User: The target is a YecA family protein from Halopseudomonas, possibly a single domain of it: MHVFGIVLEDGEEGFFEDEHPRYLFLYEGLLSEVAEKLSVPALKSFDGFSKAEEIANENADSNDTIAWLSAYNDARDSCEPVWFDASEALGAVMPIKESIQQSLDESPDDNIEYLIESLEVLIEILASANERKSKFCMALM

The starting binder is a nanobody: QVQLVESGGALVQPGGSLRLSCAASGFTGRFEASRWYRQAPGKEREWVAGMLYDGSRTSYEDSVKGRFTISRDDARNTVYLQMNSLKPEDTAVYYCNVEAVEDYWGQGTQVTVSS

Modelled complex:
Amino acid sequence: MHVFGIVLEDGEEGFFEDEHPRYLFLYEGLLSEVAEKLSVPALKSFDGFSKAEEIANENADSNDTIAWLSAYNDARDSCEPVWFDASEALGAVMPIKESIQQSLDESPDDNIEYLIESLEVLIEILASANERKSKFCMALM
Amino acid sequence: QVQLVESGGALVQPGGSLRLSCAASGFTGRFEASRWYRQAPGKEREWVAGMLYDGSRTSYEDSVKGRFTISRDDARNTVYLQMNSLKPEDTAVYYCNVEAVEDYWGQGTQVTVSS
Repeated sequence: MHVFGIVLEDGEEGFFEDEHPRYLFLYEGLLSEVAEKLSVPALKSFDGFSKAEEIANENADSNDTIAWLSAYNDARDSCEPVWFDASEALGAVMPIKESIQQSLDESPDDNIEYLIESLEVLIEILASANERKSKFCMALM
Repeated sequence: QVQLVESGGALVQPGGSLRLSCAASGFTGRFEASRWYRQAPGKEREWVAGMLYDGSRTSYEDSVKGRFTISRDDARNTVYLQMNSLKPEDTAVYYCNVEAVEDYWGQGTQVTVSS
């Protein structure tokens, strides 16, 4: 089971529960489509471990999630993360959330409602990181 | 709210082909994994084929390799199993399983391979 979580450079906790980053993983395609339409960076573009993902994909059986996660964690130990400014991410995620909220208002969907909650929590985490001057990255886990 | 509906099961002669479909409704994200299982009378359900979220990582049970192909149409939110060179031992109820926010199962579609 994959999640798309957040890593803070100063070591503070990101998400306290796996459900929110689970929704960020499941809806990555929608988030990227909306970002493209709005001409803002996609949330995926803040992934700090894309290199480790490439290594894991080359070294693990496609149906073996445990082996993939082990290969990915090993690769993460050998890769420096790419760090990003939280202010840049806020500039992207806030408009993305607003656009999805408008679509939800027109066509209700409980899963999309929870995705919006997940984005709100992410915005809170990013705003706190920005205030502390901590950099961040997203990470597939 | 999420529902999976399998279709395409039929009676077919040995050597024939079928394509099973698994249409998902009530979910607009991507699937973490898509899988086909089958259960023959009096036997335990067994895994047949799997595909991860990126569509490029597929795997198959040894007895179906080279004959069956799992695939996906993202626009229709539908998973397929193309079954070629069918044998009597492929006779089973075929089940679709997808992993998303939870694990979801269809009700199954009957495939019978007989003369």

Where do they meet?

Expert: Mainly at the target's helical stretch from R22 to Y27 and its N-terminal M1 and H2. In the binder's CDR1, F27 rests on target L26 and Y27, R30 hydrogen-bonds to the backbone of target F25 and L26, and E32 engages target H2 and R22. CDR2's Y53 lies against target H2 and F25. In CDR3, E99 forms a salt bridge with target R22, the A100 backbone hydrogen-bonds to that arginine, and V101 meets target Y23.

Numbering is sequential along each chain, not an antibody scheme. All structures and binding effects here are computed predictions, not laboratory measurements.

User: Is complex formation favoured or disfavoured by the binder mutation G29→A?

Expert: Disfavoured, in the prediction. G29 in CDR1 only grazes target L26 and Y27. Alanine packs against both, but binder F27 loses its contact with target Y27, suggesting that even a methyl group disturbs the loop's fit. The starting design remains the incumbent, the best so far.

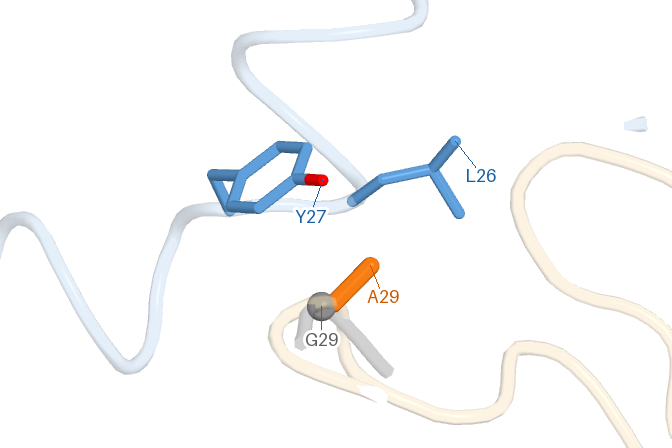
G29→A beside target L26 and Y27, with the old residue gray, the new one orange and the target blue. These views use one predicted model apiece and draw its polar contacts as dashes; the text counts only contacts that most of the models share.

User: Should I expect G29→Y to boost binding?

Expert: No, expect a steep decline. This candidate has no reliable modelled placement, so its new contacts are unknown. A phenol ring probably cannot fit where glycine sits.

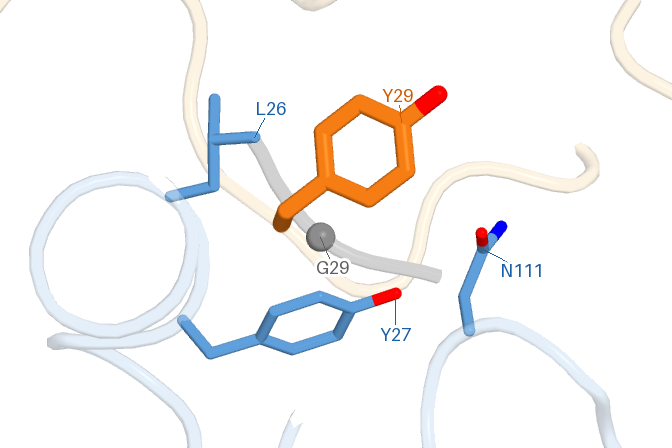
G29→Y with target L26, Y27 and N111.

User: Which direction does binding move with E32→L?

Expert: Sharply downward, as predicted here. E32 packs against target M1, H2, R22 and F25, hydrogen-bonds to H2 and its backbone, and forms a salt bridge with R22. Leucine's side chain can make none of those polar bonds, which may be why no convincing complex emerges.

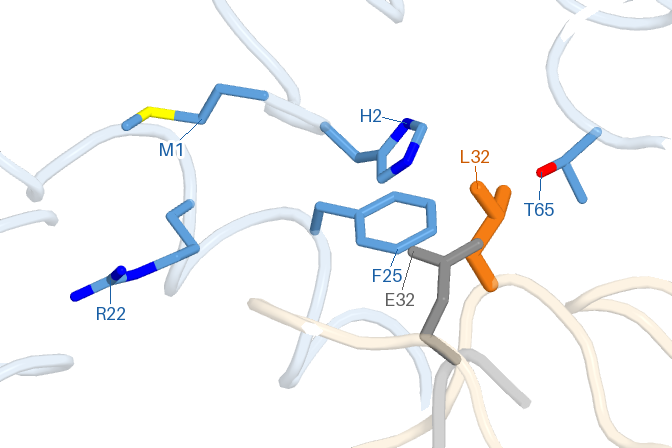
E32→L with target M1, H2, R22 and F25.

User: How does the candidate with E32→W, Y53→L and V101→M compare with the incumbent in affinity?

Expert: Its predicted affinity falls far short, and its position is uncertain. It gives up the carboxylate at 32, removes the ring lying against target H2 and F25, and lengthens the side chain beside target Y23. Their separate costs are unknown.

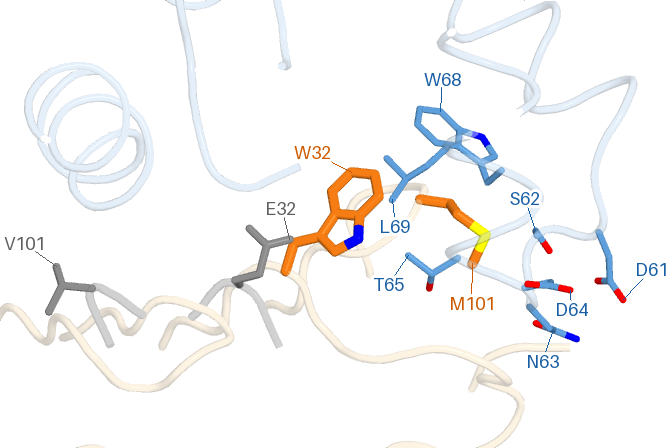
E32→W and V101→M with target D61 to T65, W68 and L69.

User: Classify the effect of T28→G, L52→I and Y53→H on binding as increased, decreased or unchanged.

Expert: Greatly decreased in the model, with no dependable pose. T28 in CDR1 only brushes target Y27, D109 and I112, and L52 in CDR2 makes no lasting contact. A looser CDR1 or a smaller, more polar ring against target F25 could be responsible.

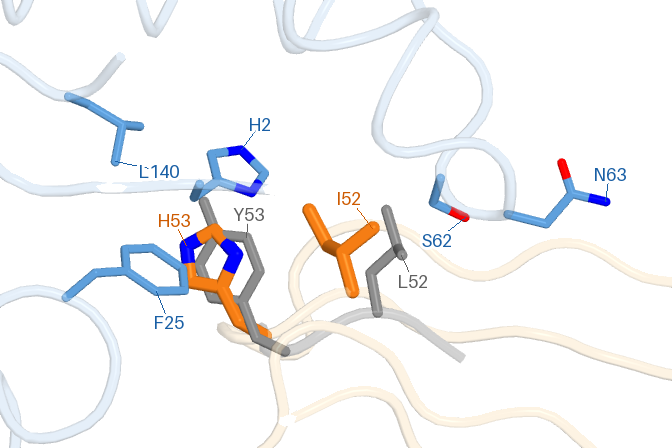
Y53→H and L52→I with target H2, F25, S62, N63 and L140.

User: Does the candidate with R30→K, E32→F and A100→L retain, exceed or fall short of the incumbent's binding?

Expert: It is predicted to fall far short and cannot be placed reliably. All three original residues hydrogen-bond to the target helix or N-terminus. Lysine keeps the charge but not arginine's bonding geometry, phenylalanine cannot form a salt bridge with target R22, and leucine adds bulk nearby. Any of these could contribute.

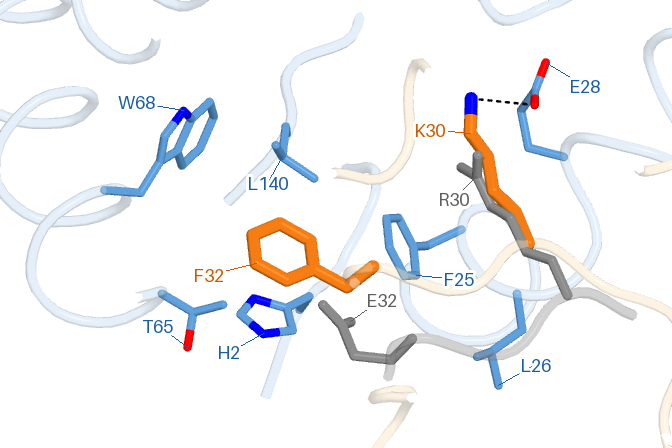
E32→F and R30→K with target H2, F25, L26 and E28.

User: Is complex formation favoured or disfavoured by G29→M?

Expert: Strongly disfavoured, by prediction, with no trustworthy bound structure. Methionine is flexible yet fares like tyrosine, which suggests either too little room beside target L26 and Y27 or a backbone shape that needs glycine.

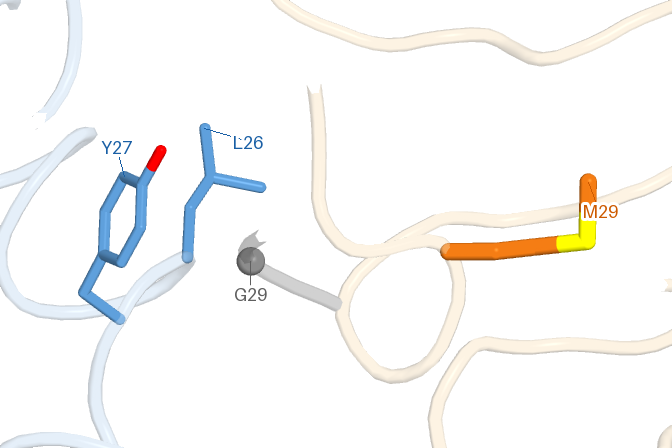
G29→M laid onto the earlier design's pose, beside target L26 and Y27.

User: Should I expect G29→A, R57→L and S59→F together to boost binding?

Expert: No, expect a large decline, with the binder's placement unresolved. In CDR2, R57 lightly touches target S62 and W68, while S59 has no consistent partner. G29→A is already unfavourable alone, and the old contacts do not explain what the two hydrophobic replacements add.

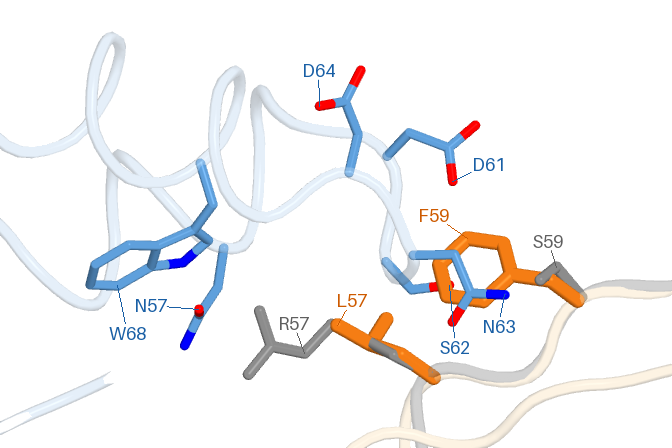
R57→L and S59→F laid onto the earlier design's pose, near target D61 to D64 and W68.

User: Which direction does binding move with T28→W, L52→S and R57→V?

Expert: Upward, according to the prediction. Where threonine only skims the target, W28 packs against target D109. S52, like leucine, has no stable contact, and V57 grazes target S62, N63 and T65. The broad indole surface is a plausible source of the gain, but no candidate isolates it. All three mutations carry forward in the new incumbent.

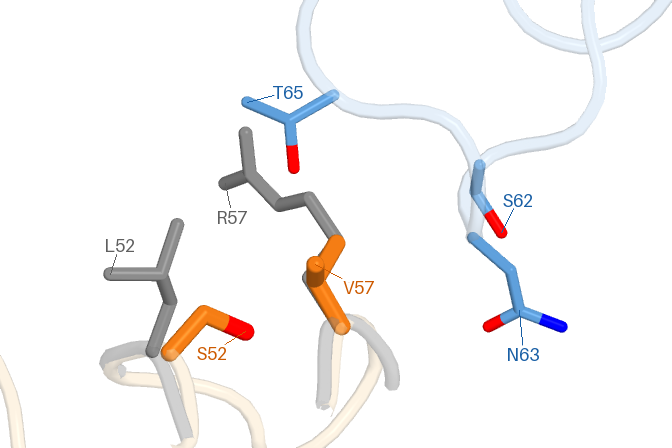
R57→V and L52→S near target S62, N63 and T65, with the old binder laid onto the new pose.

User: How does adding G29→F, Y53→F and A100→G compare with this incumbent?

Expert: It falls far short in modelled affinity and yields no credible pose. A ring at 29, next to target L26 and Y27, echoes earlier losses. Removing the hydroxyl at 53 or loosening the backbone that bonds to target R22 may also matter.

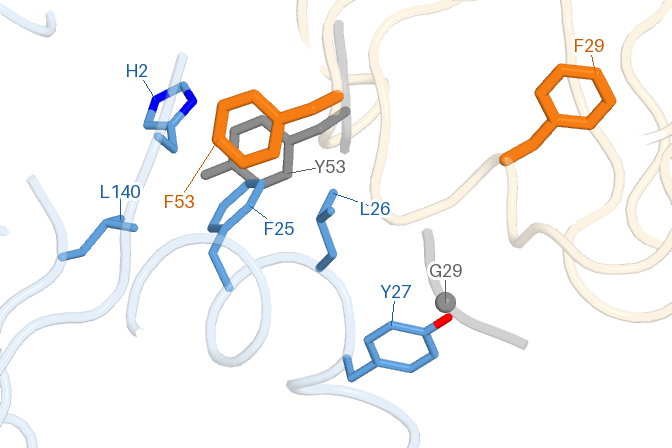
Y53→F and G29→F laid onto the earlier design's pose, with target H2, F25, L26 and Y27.

User: Classify the effect of G29→A alone on the current incumbent's binding.

Expert: Greatly decreased, as computed. In this background the alanine candidate cannot even be positioned with confidence. Glycine's light contact with target L26 and Y27 evidently does not signal space to fill.

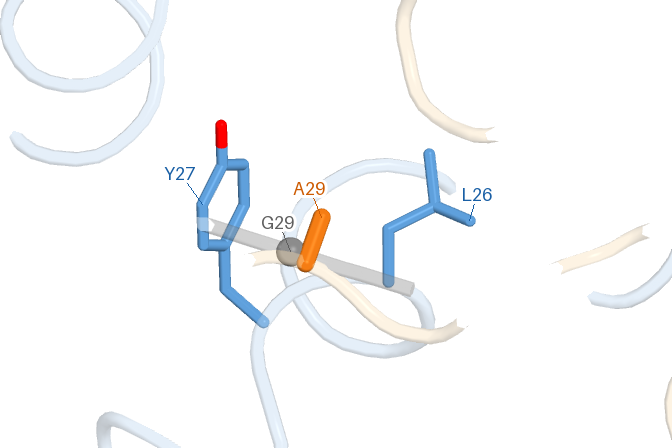
G29→A with target L26 and Y27.

User: Determine whether R30→K, E32→F and A100→F together retain, exceed or fall short of the incumbent's binding.

Expert: They fall far short in the prediction, leaving the new contacts undetermined. As in the similar candidate with L100, the likely trouble is disruption of the polar bonds to target H2, R22 and F25, though no single mutation can be blamed.

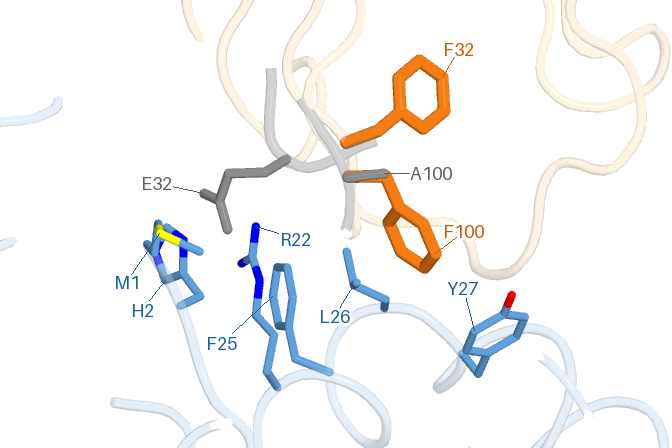
E32→F and A100→F laid onto the earlier design's pose, with target M1, H2, R22 and F25 to Y27.

User: Is complex formation favoured or disfavoured by F27→L?

Expert: Heavily disfavoured in the model, which finds no reliable arrangement. Binder F27 lies against target Y27. Leucine is also hydrophobic, so the flat aromatic face seems to be what matters.

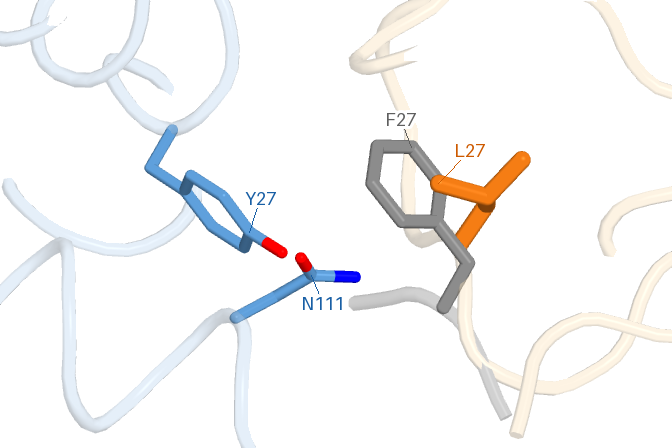
F27→L laid onto the earlier design's pose, beside target Y27 and N111.

User: Should I expect a boost from F27→Y, V57→T and A100→E?

Expert: No, expect a severe decline, without a well-defined complex. The mutations add a hydroxyl near target Y27, another near target S62 and N63, and a charged side chain where the binder backbone bonds to target R22. This candidate alone cannot separate their effects.

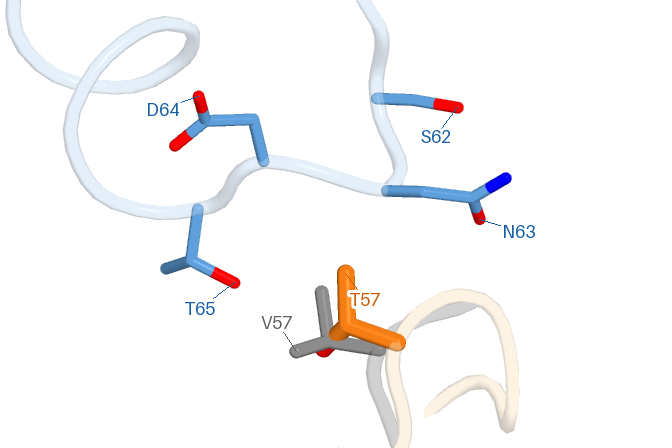
V57→T laid onto the earlier design's pose, near target S62 to T65.

User: Which direction does binding move with F27→Y alone?

Expert: Upward, by prediction, making this the incumbent. Binder Y27 packs against target Y27 as phenylalanine does, so the contacts do not explain the gain. The result does point to V57→T, A100→E or their combination as the previous candidate's problem.

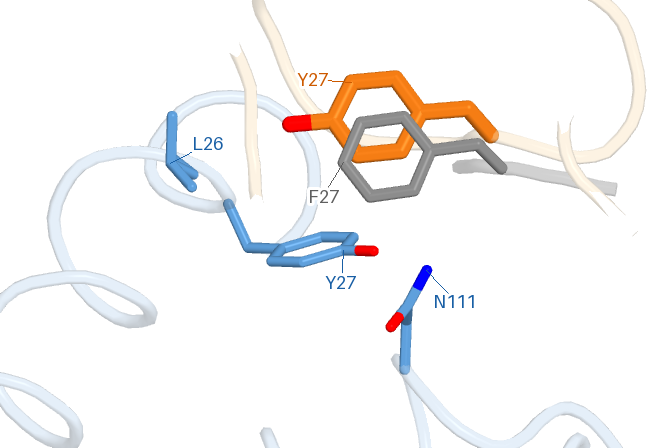
F27→Y with target L26, Y27 and N111.

User: How does the candidate with binder mutations Y27→I, R30→Y and S56→T compare with the incumbent?

Expert: Its computed affinity is far lower, and its pose is unsettled. It loses the ring against target Y27 and the arginine that bonds to the backbone of target F25. Both seem likelier causes than the change at S56, a CDR2 residue that only skims target S62.

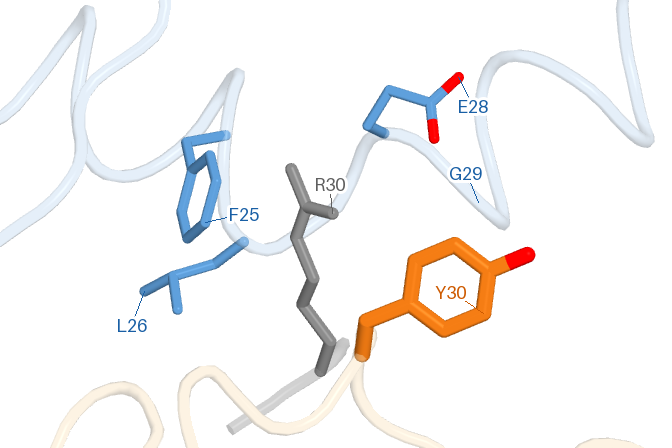
R30→Y with target F25, L26, E28 and G29.

User: Classify the effect of A100→F on binding.

Expert: Greatly decreased in the prediction, despite new contacts. F100 keeps the backbone bond to target R22 and packs against target L26 and Y27. Binder R30 gains a salt bridge with target E28, and binder E99 reaches target M1. However, binder Y27, E32 and V101 lose their packing on target Y27, R22 and L26, respectively. The ring appears to gain its place at the expense of more valuable contacts.

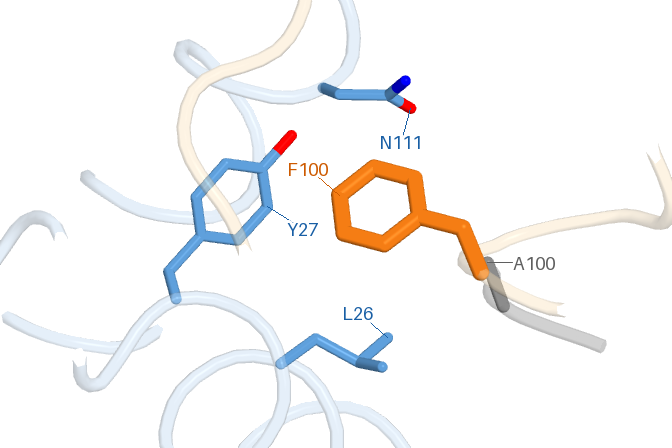
A100→F with target L26, Y27 and N111.

User: Which design is best overall?

Expert: The one carrying F27→Y, T28→W, L52→S and R57→V: QVQLVESGGALVQPGGSLRLSCAASGYWGRFEASRWYRQAPGKEREWVAGMSYDGSVTSYEDSVKGRFTISRDDARNTVYLQMNSLKPEDTAVYYCNVEAVEDYWGQGTQVTVSS

Its predicted binding is far better than the starting design's, with moderate confidence in the interface. In this complex, binder W28 rests on target I112, V57 on target S62 and N63, and V101 on target Y23, L26 and N111.

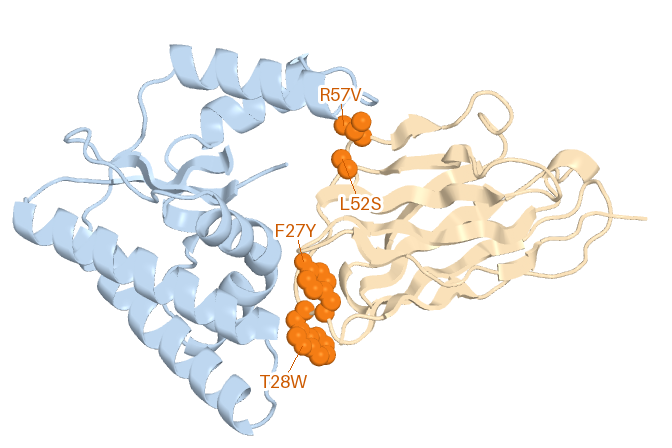
The final complex, with the target pale blue, the binder pale orange and the side chains that differ from the start as orange spheres.

User: What does this target want from a binder?

Expert: The predictions favour a polar core surrounded by close packing. Binder E32 supplies a carboxylate for target H2 and R22, supported at R22 by E99 and the A100 backbone. Binder R30 bonds to the helix backbone, while Y53 and V101 supply aromatic and compact hydrophobic surfaces, although these three are never changed alone.

They also favour an aromatic ring at binder 27, preferably tyrosine, and W28, S52 and V57 as a set. They argue against replacing glycine at 29, putting an aliphatic side chain at 27, making 32 hydrophobic, or adding a bulky ring at 100.